How can a small protein cover a surface that mixes exposed hydrocarbon with positive charge? The site on this target, a MarR family DNA-binding transcriptional regulator from Actinomycetes, sets valine, leucine and alanine among arginines, whose charges are costly to bury without a partner. All structures and binding outcomes here come from a predictive model, not from measurement.

Target: MNDTEPSAVPWLSADEQRAWRAFVRVHLKLSARMAADLQSHSGLSSADFEVLVAVTDVSEGRVRFQDLAKDLDWEQSRLSHQIRRMIKRDLVAREECEEDGRGAYVAISEHGRAVIEAAAPRHVRVVRRLVLDGLTAEEFAELGRLSAKLSDQIDRVETA

Starting minibinder, 87 residues: MSDILEIALEYLEEKYEEWKENGLKENIPEYAAYLDNMIDFVYDNAFDESDKEFFRELGYDFDPFESDSEEVLKEFEKLIRYLRRRR

Modelled complex:
Amino acid sequence: MNDTEPSAVPWLSADEQRAWRAFVRVHLKLSARMAADLQSHSGLSSADFEVLVAVTDVSEGRVRFQDLAKDLDWEQSRLSHQIRRMIKRDLVAREECEEDGRGAYVAISEHGRAVIEAAAPRHVRVVRRLVLDGLTAEEFAELGRLSAKLSDQIDRVETA
Amino acid sequence: MSDILEIALEYLEEKYEEWKENGLKENIPEYAAYLDNMIDFVYDNAFDESDKEFFRELGYDFDPFESDSEEVLKEFEKLIRYLRRRR
Repeated sequence: MNDTEPSAVPWLSADEQRAWRAFVRVHLKLSARMAADLQSHSGLSSADFEVLVAVTDVSEGRVRFQDLAKDLDWEQSRLSHQIRRMIKRDLVAREECEEDGRGAYVAISEHGRAVIEAAAPRHVRVVRRLVLDGLTAEEFAELGRLSAKLSDQIDRVETA
Repeated sequence: MSDILEIALEYLEEKYEEWKENGLKENIPEYAAYLDNMIDFVYDNAFDESDKEFFRELGYDFDPFESDSEEVLKEFEKLIRYLRRRR
């Protein structure tokens, strides 16, 4: 049926638009400040940090390339490019699996492990300074509750 | 242009002007990181395939660890020009 008309568009109100833009801006500001701190004090990009965290979450410090791309929610070409850059800086290595005949692994190097282990404590302090110090414990708990509620809503819309 | 792209442009212009006021020679790692973060932010949030392709290629061309101030400046200007055309 073609009963839908342009006048039925549920445009945001002025207040809703302001809140939405504020939400988008805070996400951008936070990610940018954390990226700047990582590069200036740890010699890592945000992408470097995400890869290193994901690889170290596995007890062996190595993960199949395709599984890593799924964990990060990255296209494989994006991950391949990032891994190449990180290999140049000896943060990770690509390992071939001959017994399967398929699949490469991404493995953290000794240097990569030292770098991420040194960076993680500072990263936590930056998160505290930029976010938690600006909120009461109750406000941060409410942020967590609202974030979980929105995450559930997003999942519900996609499955329905 | 989406709210995300417009907000990204506003932030990028702010950081570009801030850096120019600082003389373009100081804090190169910081401004390279702002640019690198912005490329990823727009890439992750772009719905238009041509925008997504542009930022994918820009991310491949820009290495925040191997860029001097001249290269960082050129990439800022390239990204700003692109986003302004999308208005």

Each round changes the best design so far, called the reference, and is judged against it. Replaced residues always belong to the binder, and the residues they touch belong to the target.

Round 1. Lys52 in helix 3 only grazes target Glu75. What does K52N do?

Prediction: Predicted affinity falls sharply. Asn52 has no lasting contact, and binder Asp3 and Tyr60 lose contacts with target Trp20 and Arg85, respectively. Lost charge attraction may contribute, but the contacts hardly explain so large a drop.

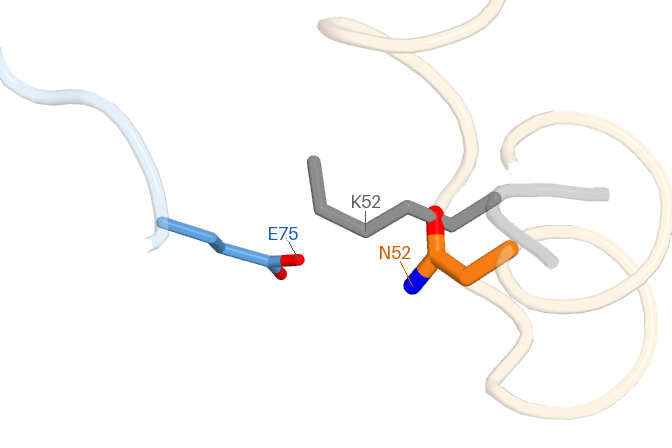
K52N beside target Glu75, with the old side chain gray, the new one orange and the target blue. These views use one predicted model apiece and draw its polar contacts as dashes; the discussion ignores those that don't recur across predictions.

Round 2. Asp61 brushes target Arg85, Asp63 forms a salt bridge with it, and loop residue Phe65 rests against Gln39, Gly43, Leu44, Ser45 and Arg89. How do D61L, D63Y and F65Q fare?

Prediction: They come out behind. Leu61 stays peripheral, Tyr63 hydrogen-bonds to Asp48 and Arg89, and Gln65 to Gln39 and the Gly43 backbone. These bonds may not repay the lost salt bridge.

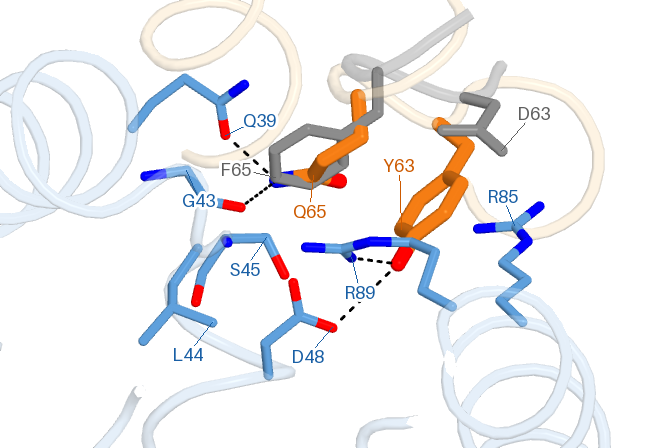
F65Q and D63Y near target Gln39, Asp48, Arg85 and Arg89.

Round 3. Asp3 touches target Gln17, Trp20 and Arg21, Phe41 covers His27 and Leu28, Arg56 pairs with Glu75, and the Pro64 backbone bonds to Gln39. What follows from D3E, F41L, R56K and P64E?

Prediction: The calculation strongly disfavors them. The binder cannot be placed reliably, so no single replacement can be blamed.

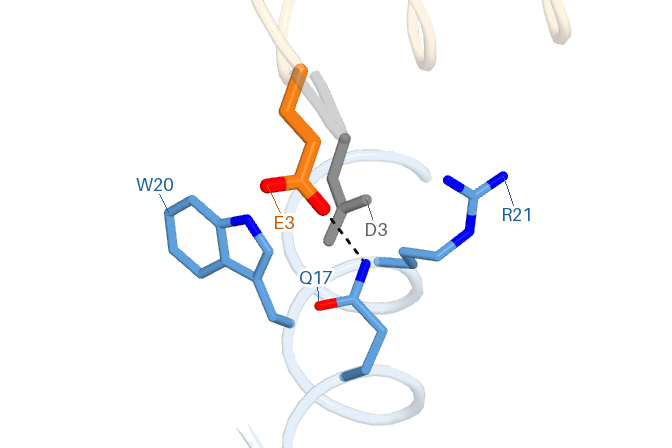
D3E with target Gln17, Trp20 and Arg21.

Round 4. Asn37 in helix 2 hydrogen-bonds to target Ser31 and lies against Ala32 and Ala35. What does N37V do?

Prediction: Predicted affinity rises, and this becomes the reference. Val37 sits against Ser31 and Ala32, while binder Phe41 gains target Val24. This largely nonpolar patch probably suits valine better than an amide that must shed water.

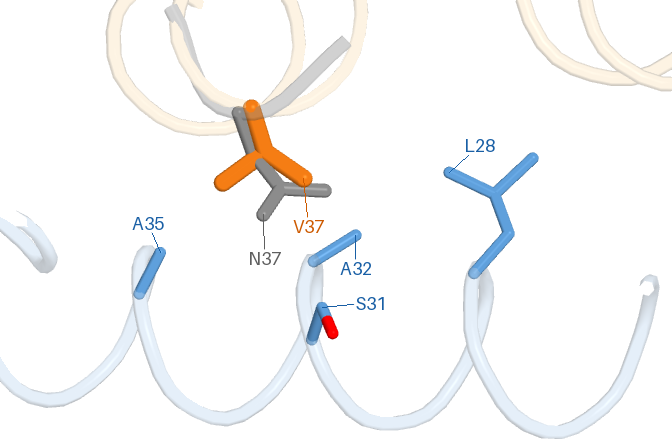
N37V among target Leu28, Ser31, Ala32 and Ala35.

Round 5. Ile7 in helix 1 touches target Arg21 and Val24. How does I7V compare?

Prediction: Predicted affinity is about level, and Ile7 stays. Val7 meets Val24 and Arg25, apparently trading one contact for a comparable one.

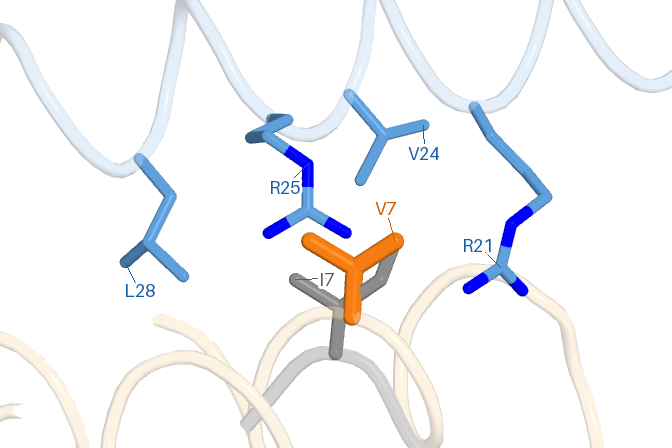
I7V near target Arg21, Val24, Arg25 and Leu28.

Round 6. Glu30 in helix 2 rests on target Ala36. What is the effect of E30L?

Prediction: It is predicted to diminish binding. Leu30 reaches nothing beyond Ala36, and binder Phe41 loses target Val24. The position may be exposed enough to prefer a polar group.

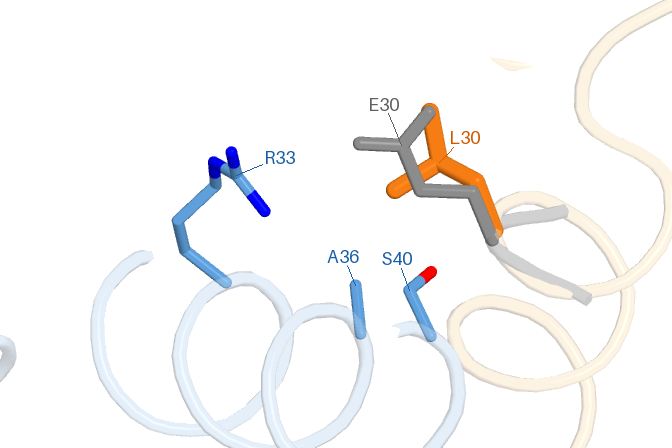
E30L near target Arg33, Ala36 and Ser40.

Round 7. Ile7 touches target Arg21 and Val24, Asp36 skims Ser45, Tyr60 engages Ser77, His81 and Arg85, and Phe65 covers the patch around Gly43. What happens with I7M, D36E, Y60F and F65N?

Prediction: The calculation shows no clear preference, so the reference stands. Met7 adds Arg25, Glu36 bonds to the Ser46 and Ala47 backbone, Phe60 trades Ser77 for Arg78, and Asn65 bonds to Gln39 and Asp48. Backbone bonds lost by binder Gly59 and Pro64 may offset the gains.

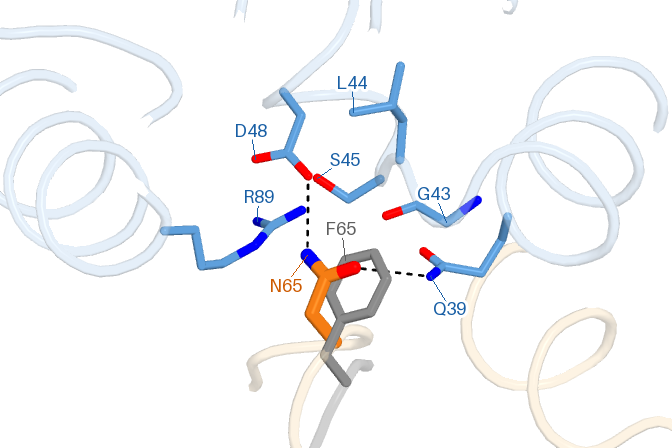
F65N near target Gln39, Gly43, Asp48 and Arg89.

Round 8. Ile7, Glu30 and Tyr60 hold the contacts already described, and Asp44 forms a salt bridge with target Arg78. How do I7W, E30M, D44Q and Y60Q fare?

Prediction: They come out far behind, with no trustworthy bound arrangement. Added bulk, a lost charge pair and a lost ring are plausible causes that cannot be separated.

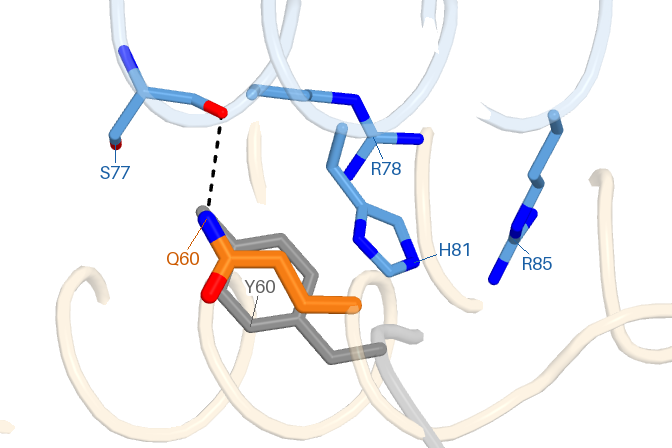
Y60Q with target Ser77, Arg78, His81 and Arg85.

Round 9. Asp40 also pairs with target Arg78, Tyr60 hydrogen-bonds to Ser77, and Phe65 lies between Gln39 and Arg89. What do D40N, Y60F and F65T do?

Prediction: Together they are predicted to stabilize the complex, and all enter the reference. Asn40 hydrogen-bonds to Arg78, Phe60 lies against Arg78 and His81, and Thr65 keeps only Arg89. With binder Asp44 present, a second acid at target Arg78 may be unnecessary, though no replacement is tested alone.

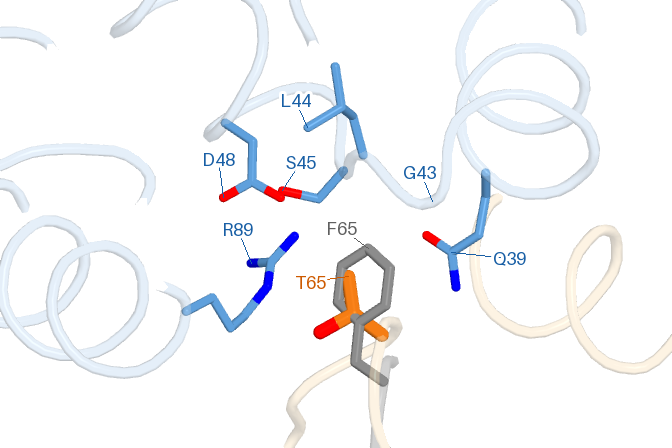
F65T near target Gln39, Ser45 and Arg89.

Round 10. Lys15 and Phe47 lack persistent contacts, Tyr34 covers target Ala32 and Ala36, and Phe60 lies against Arg78 and His81. What comes of K15L, Y34M, F47E and F60Y?

Prediction: The set is predicted to boost binding and becomes the reference. Met34 adds Arg33, which Leu15 grazes, while Glu47 remains unengaged. Tyr60 keeps the ring contacts and hydrogen-bonds to Ser77 and the Arg78 backbone. Binder Glu18 also gains a salt bridge to target Arg33, so the benefit may be shared.

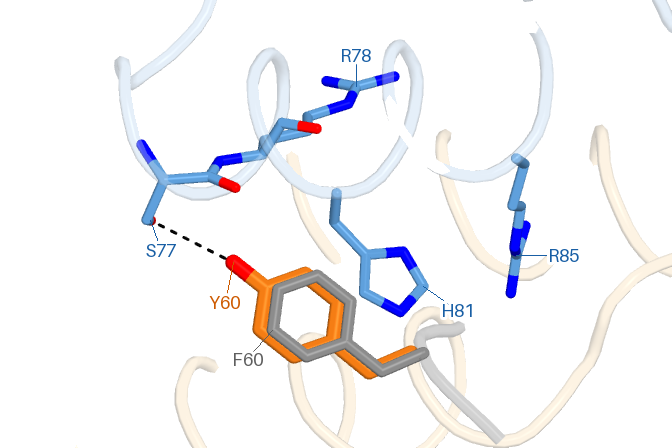
F60Y among target Ser77, Arg78, His81 and Arg85.

Round 11. Glu30 now touches target Ala36 and Ser40, Phe41 covers His27 and Leu28, and Tyr60 holds the network around Ser77. How do E30Y, F41V and Y60V compare?

Prediction: Predicted affinity falls. Tyr30 bonds to Arg33, but Val41 keeps only Leu28 and Val60 only His81, and salt bridges to target Arg21 and Glu75 are lost. Valine is probably too short to stand in for these rings.

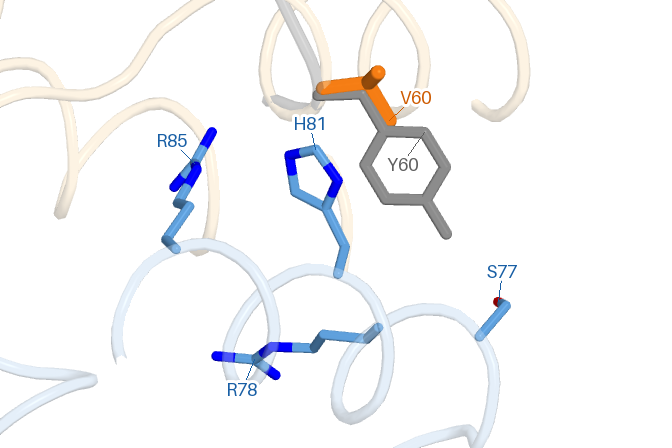
Y60V among target Ser77, Arg78, His81 and Arg85.

Round 12. Asp3 pairs with target Arg21 and Asp63 with Arg85, Asp36 skims Ser45, and Thr65 touches Ser45 and bonds to Arg89. What do D3S, D36Q, D63W and T65Y do?

Prediction: The calculation disfavors them. Ser3 bonds to Trp20, Gln36 stays marginal, Trp63 lies on Arg85 and Arg89, and Tyr65 bonds to Gly43, Ser45 and Asp48. Target Arg85, however, loses its salt bridge and backbone bonds from binder Gly59 and Phe62, which may outweigh the additions.

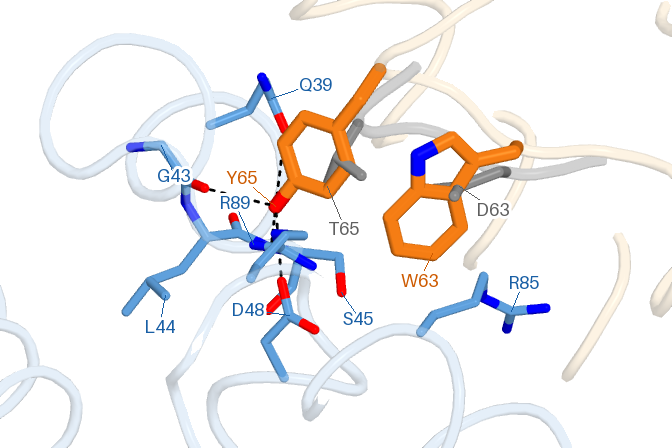
T65Y and D63W near target Gly43, Ser45, Asp48, Arg85 and Arg89.

Round 13. Loop residue Pro64 bonds through its backbone to target Gln39. What is the effect of P64T?

Prediction: It is predicted to destabilize the complex. Thr64 still bonds to Gln39, but binder Asp63 loses its salt bridge, Thr65 leaves target Ser45, and binder Pro29 loses its bond to target Gln39. Proline's rigidity probably holds the loop in position.

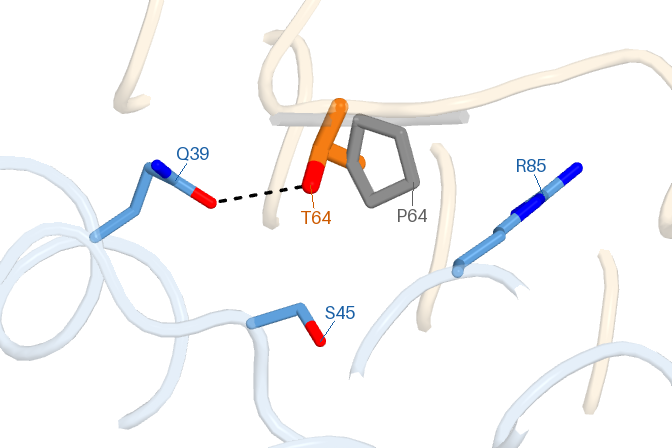
P64T near target Gln39, Ser45 and Arg85.

Round 14. Glu30 rests against target Ala36 and Ser40. How does E30N fare?

Prediction: Predicted affinity hardly moves, and Glu30 stays. Asn30 keeps Ala36 and hydrogen-bonds to Ser40. Set beside E30L, this suggests that polarity matters here more than charge.

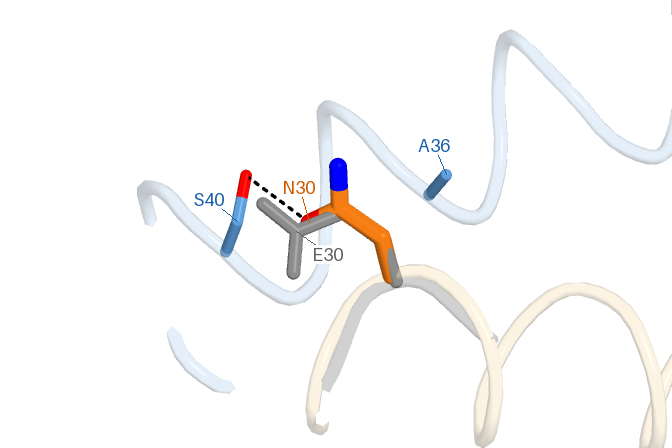
E30N beside target Ala36 and Ser40.

Round 15. Asp3 pairs with target Arg21, Lys25 has no regular partner, and Met34 covers Ala32, Arg33 and Ala36. What follows from D3L, K25E and M34A?

Prediction: They come out about even, leaving the reference unchanged. Leu3 meets Trp20, Glu25 stays unengaged, and Ala34 only brushes Ala32. Either the new contact compensates or the lost ones matter little.

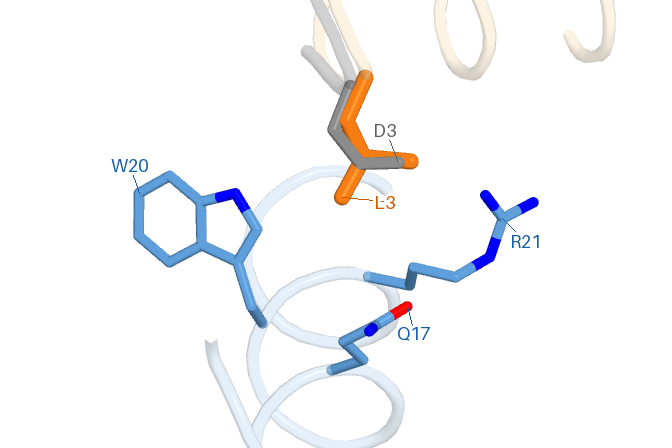
D3L near target Gln17, Trp20 and Arg21.

Round 16. Ala8 grazes target Leu28, Tyr11 covers Leu28, Lys29 and Ala32, and Ala33 sits against Ala35 and Gln39. What happens with A8R, Y11E and A33M?

Prediction: Predicted affinity falls steeply, and no dependable placement emerges. Charges beside target Leu28 or crowding by binder Met33 could be responsible.

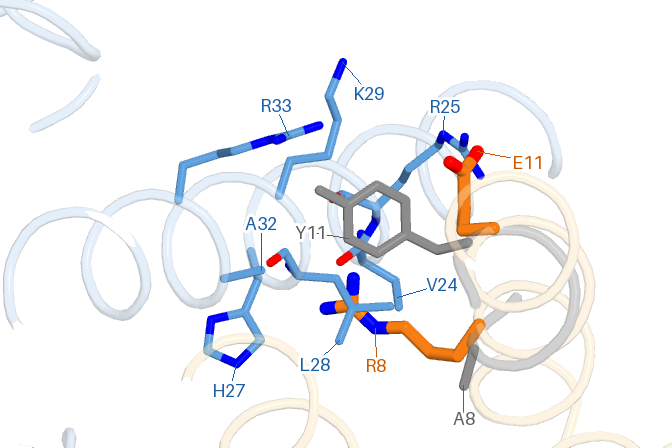
Y11E and A8R, laid onto the earlier design's pose, near target Val24, Leu28, Lys29 and Ala32.

The best design is the reference from round 10, which comes out far ahead of the start in the prediction. It carries K15L, Y34M, N37V, D40N, F47E and F65T, with Tyr60 restored.

Final design: MSDILEIALEYLEELYEEWKENGLKENIPEYAAMLDVMINFVYDNAEDESDKEFFRELGYDFDPTESDSEEVLKEFEKLIRYLRRRR

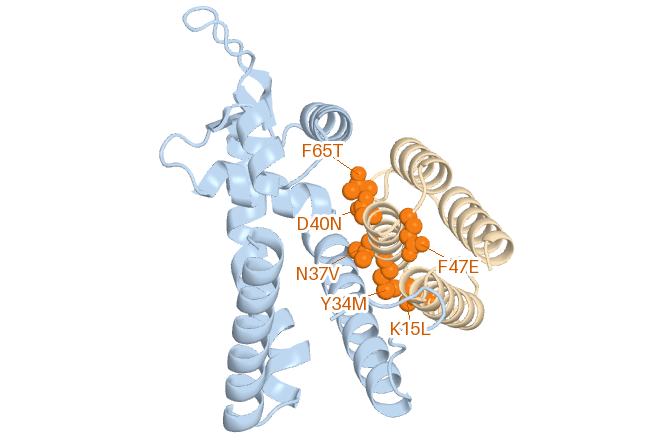
The final complex, with the target pale blue, the binder pale orange and side chains that differ from the start as orange spheres.

The predictions favor nonpolar cover for the target helix from Val24 to Ala36. The clearest evidence is for a compact hydrophobic residue at binder position 37, which works alongside binder Ile7, Tyr11, Met38 and Phe41. Around this core, binder Glu10, Glu14, Glu18, Asp44 and Asp63 pair with target arginines, and binder Arg56 pairs with target Glu75.

Single replacements also support keeping the binder's Lys52, Pro64 and a polar residue at position 30. Combined replacements point less firmly to an aromatic ring at 60 and allow a small polar residue at 65. They argue against shrinking the rings at 41 and 60, exchanging the acid at 63 for an aromatic residue, or putting charge beside target Leu28.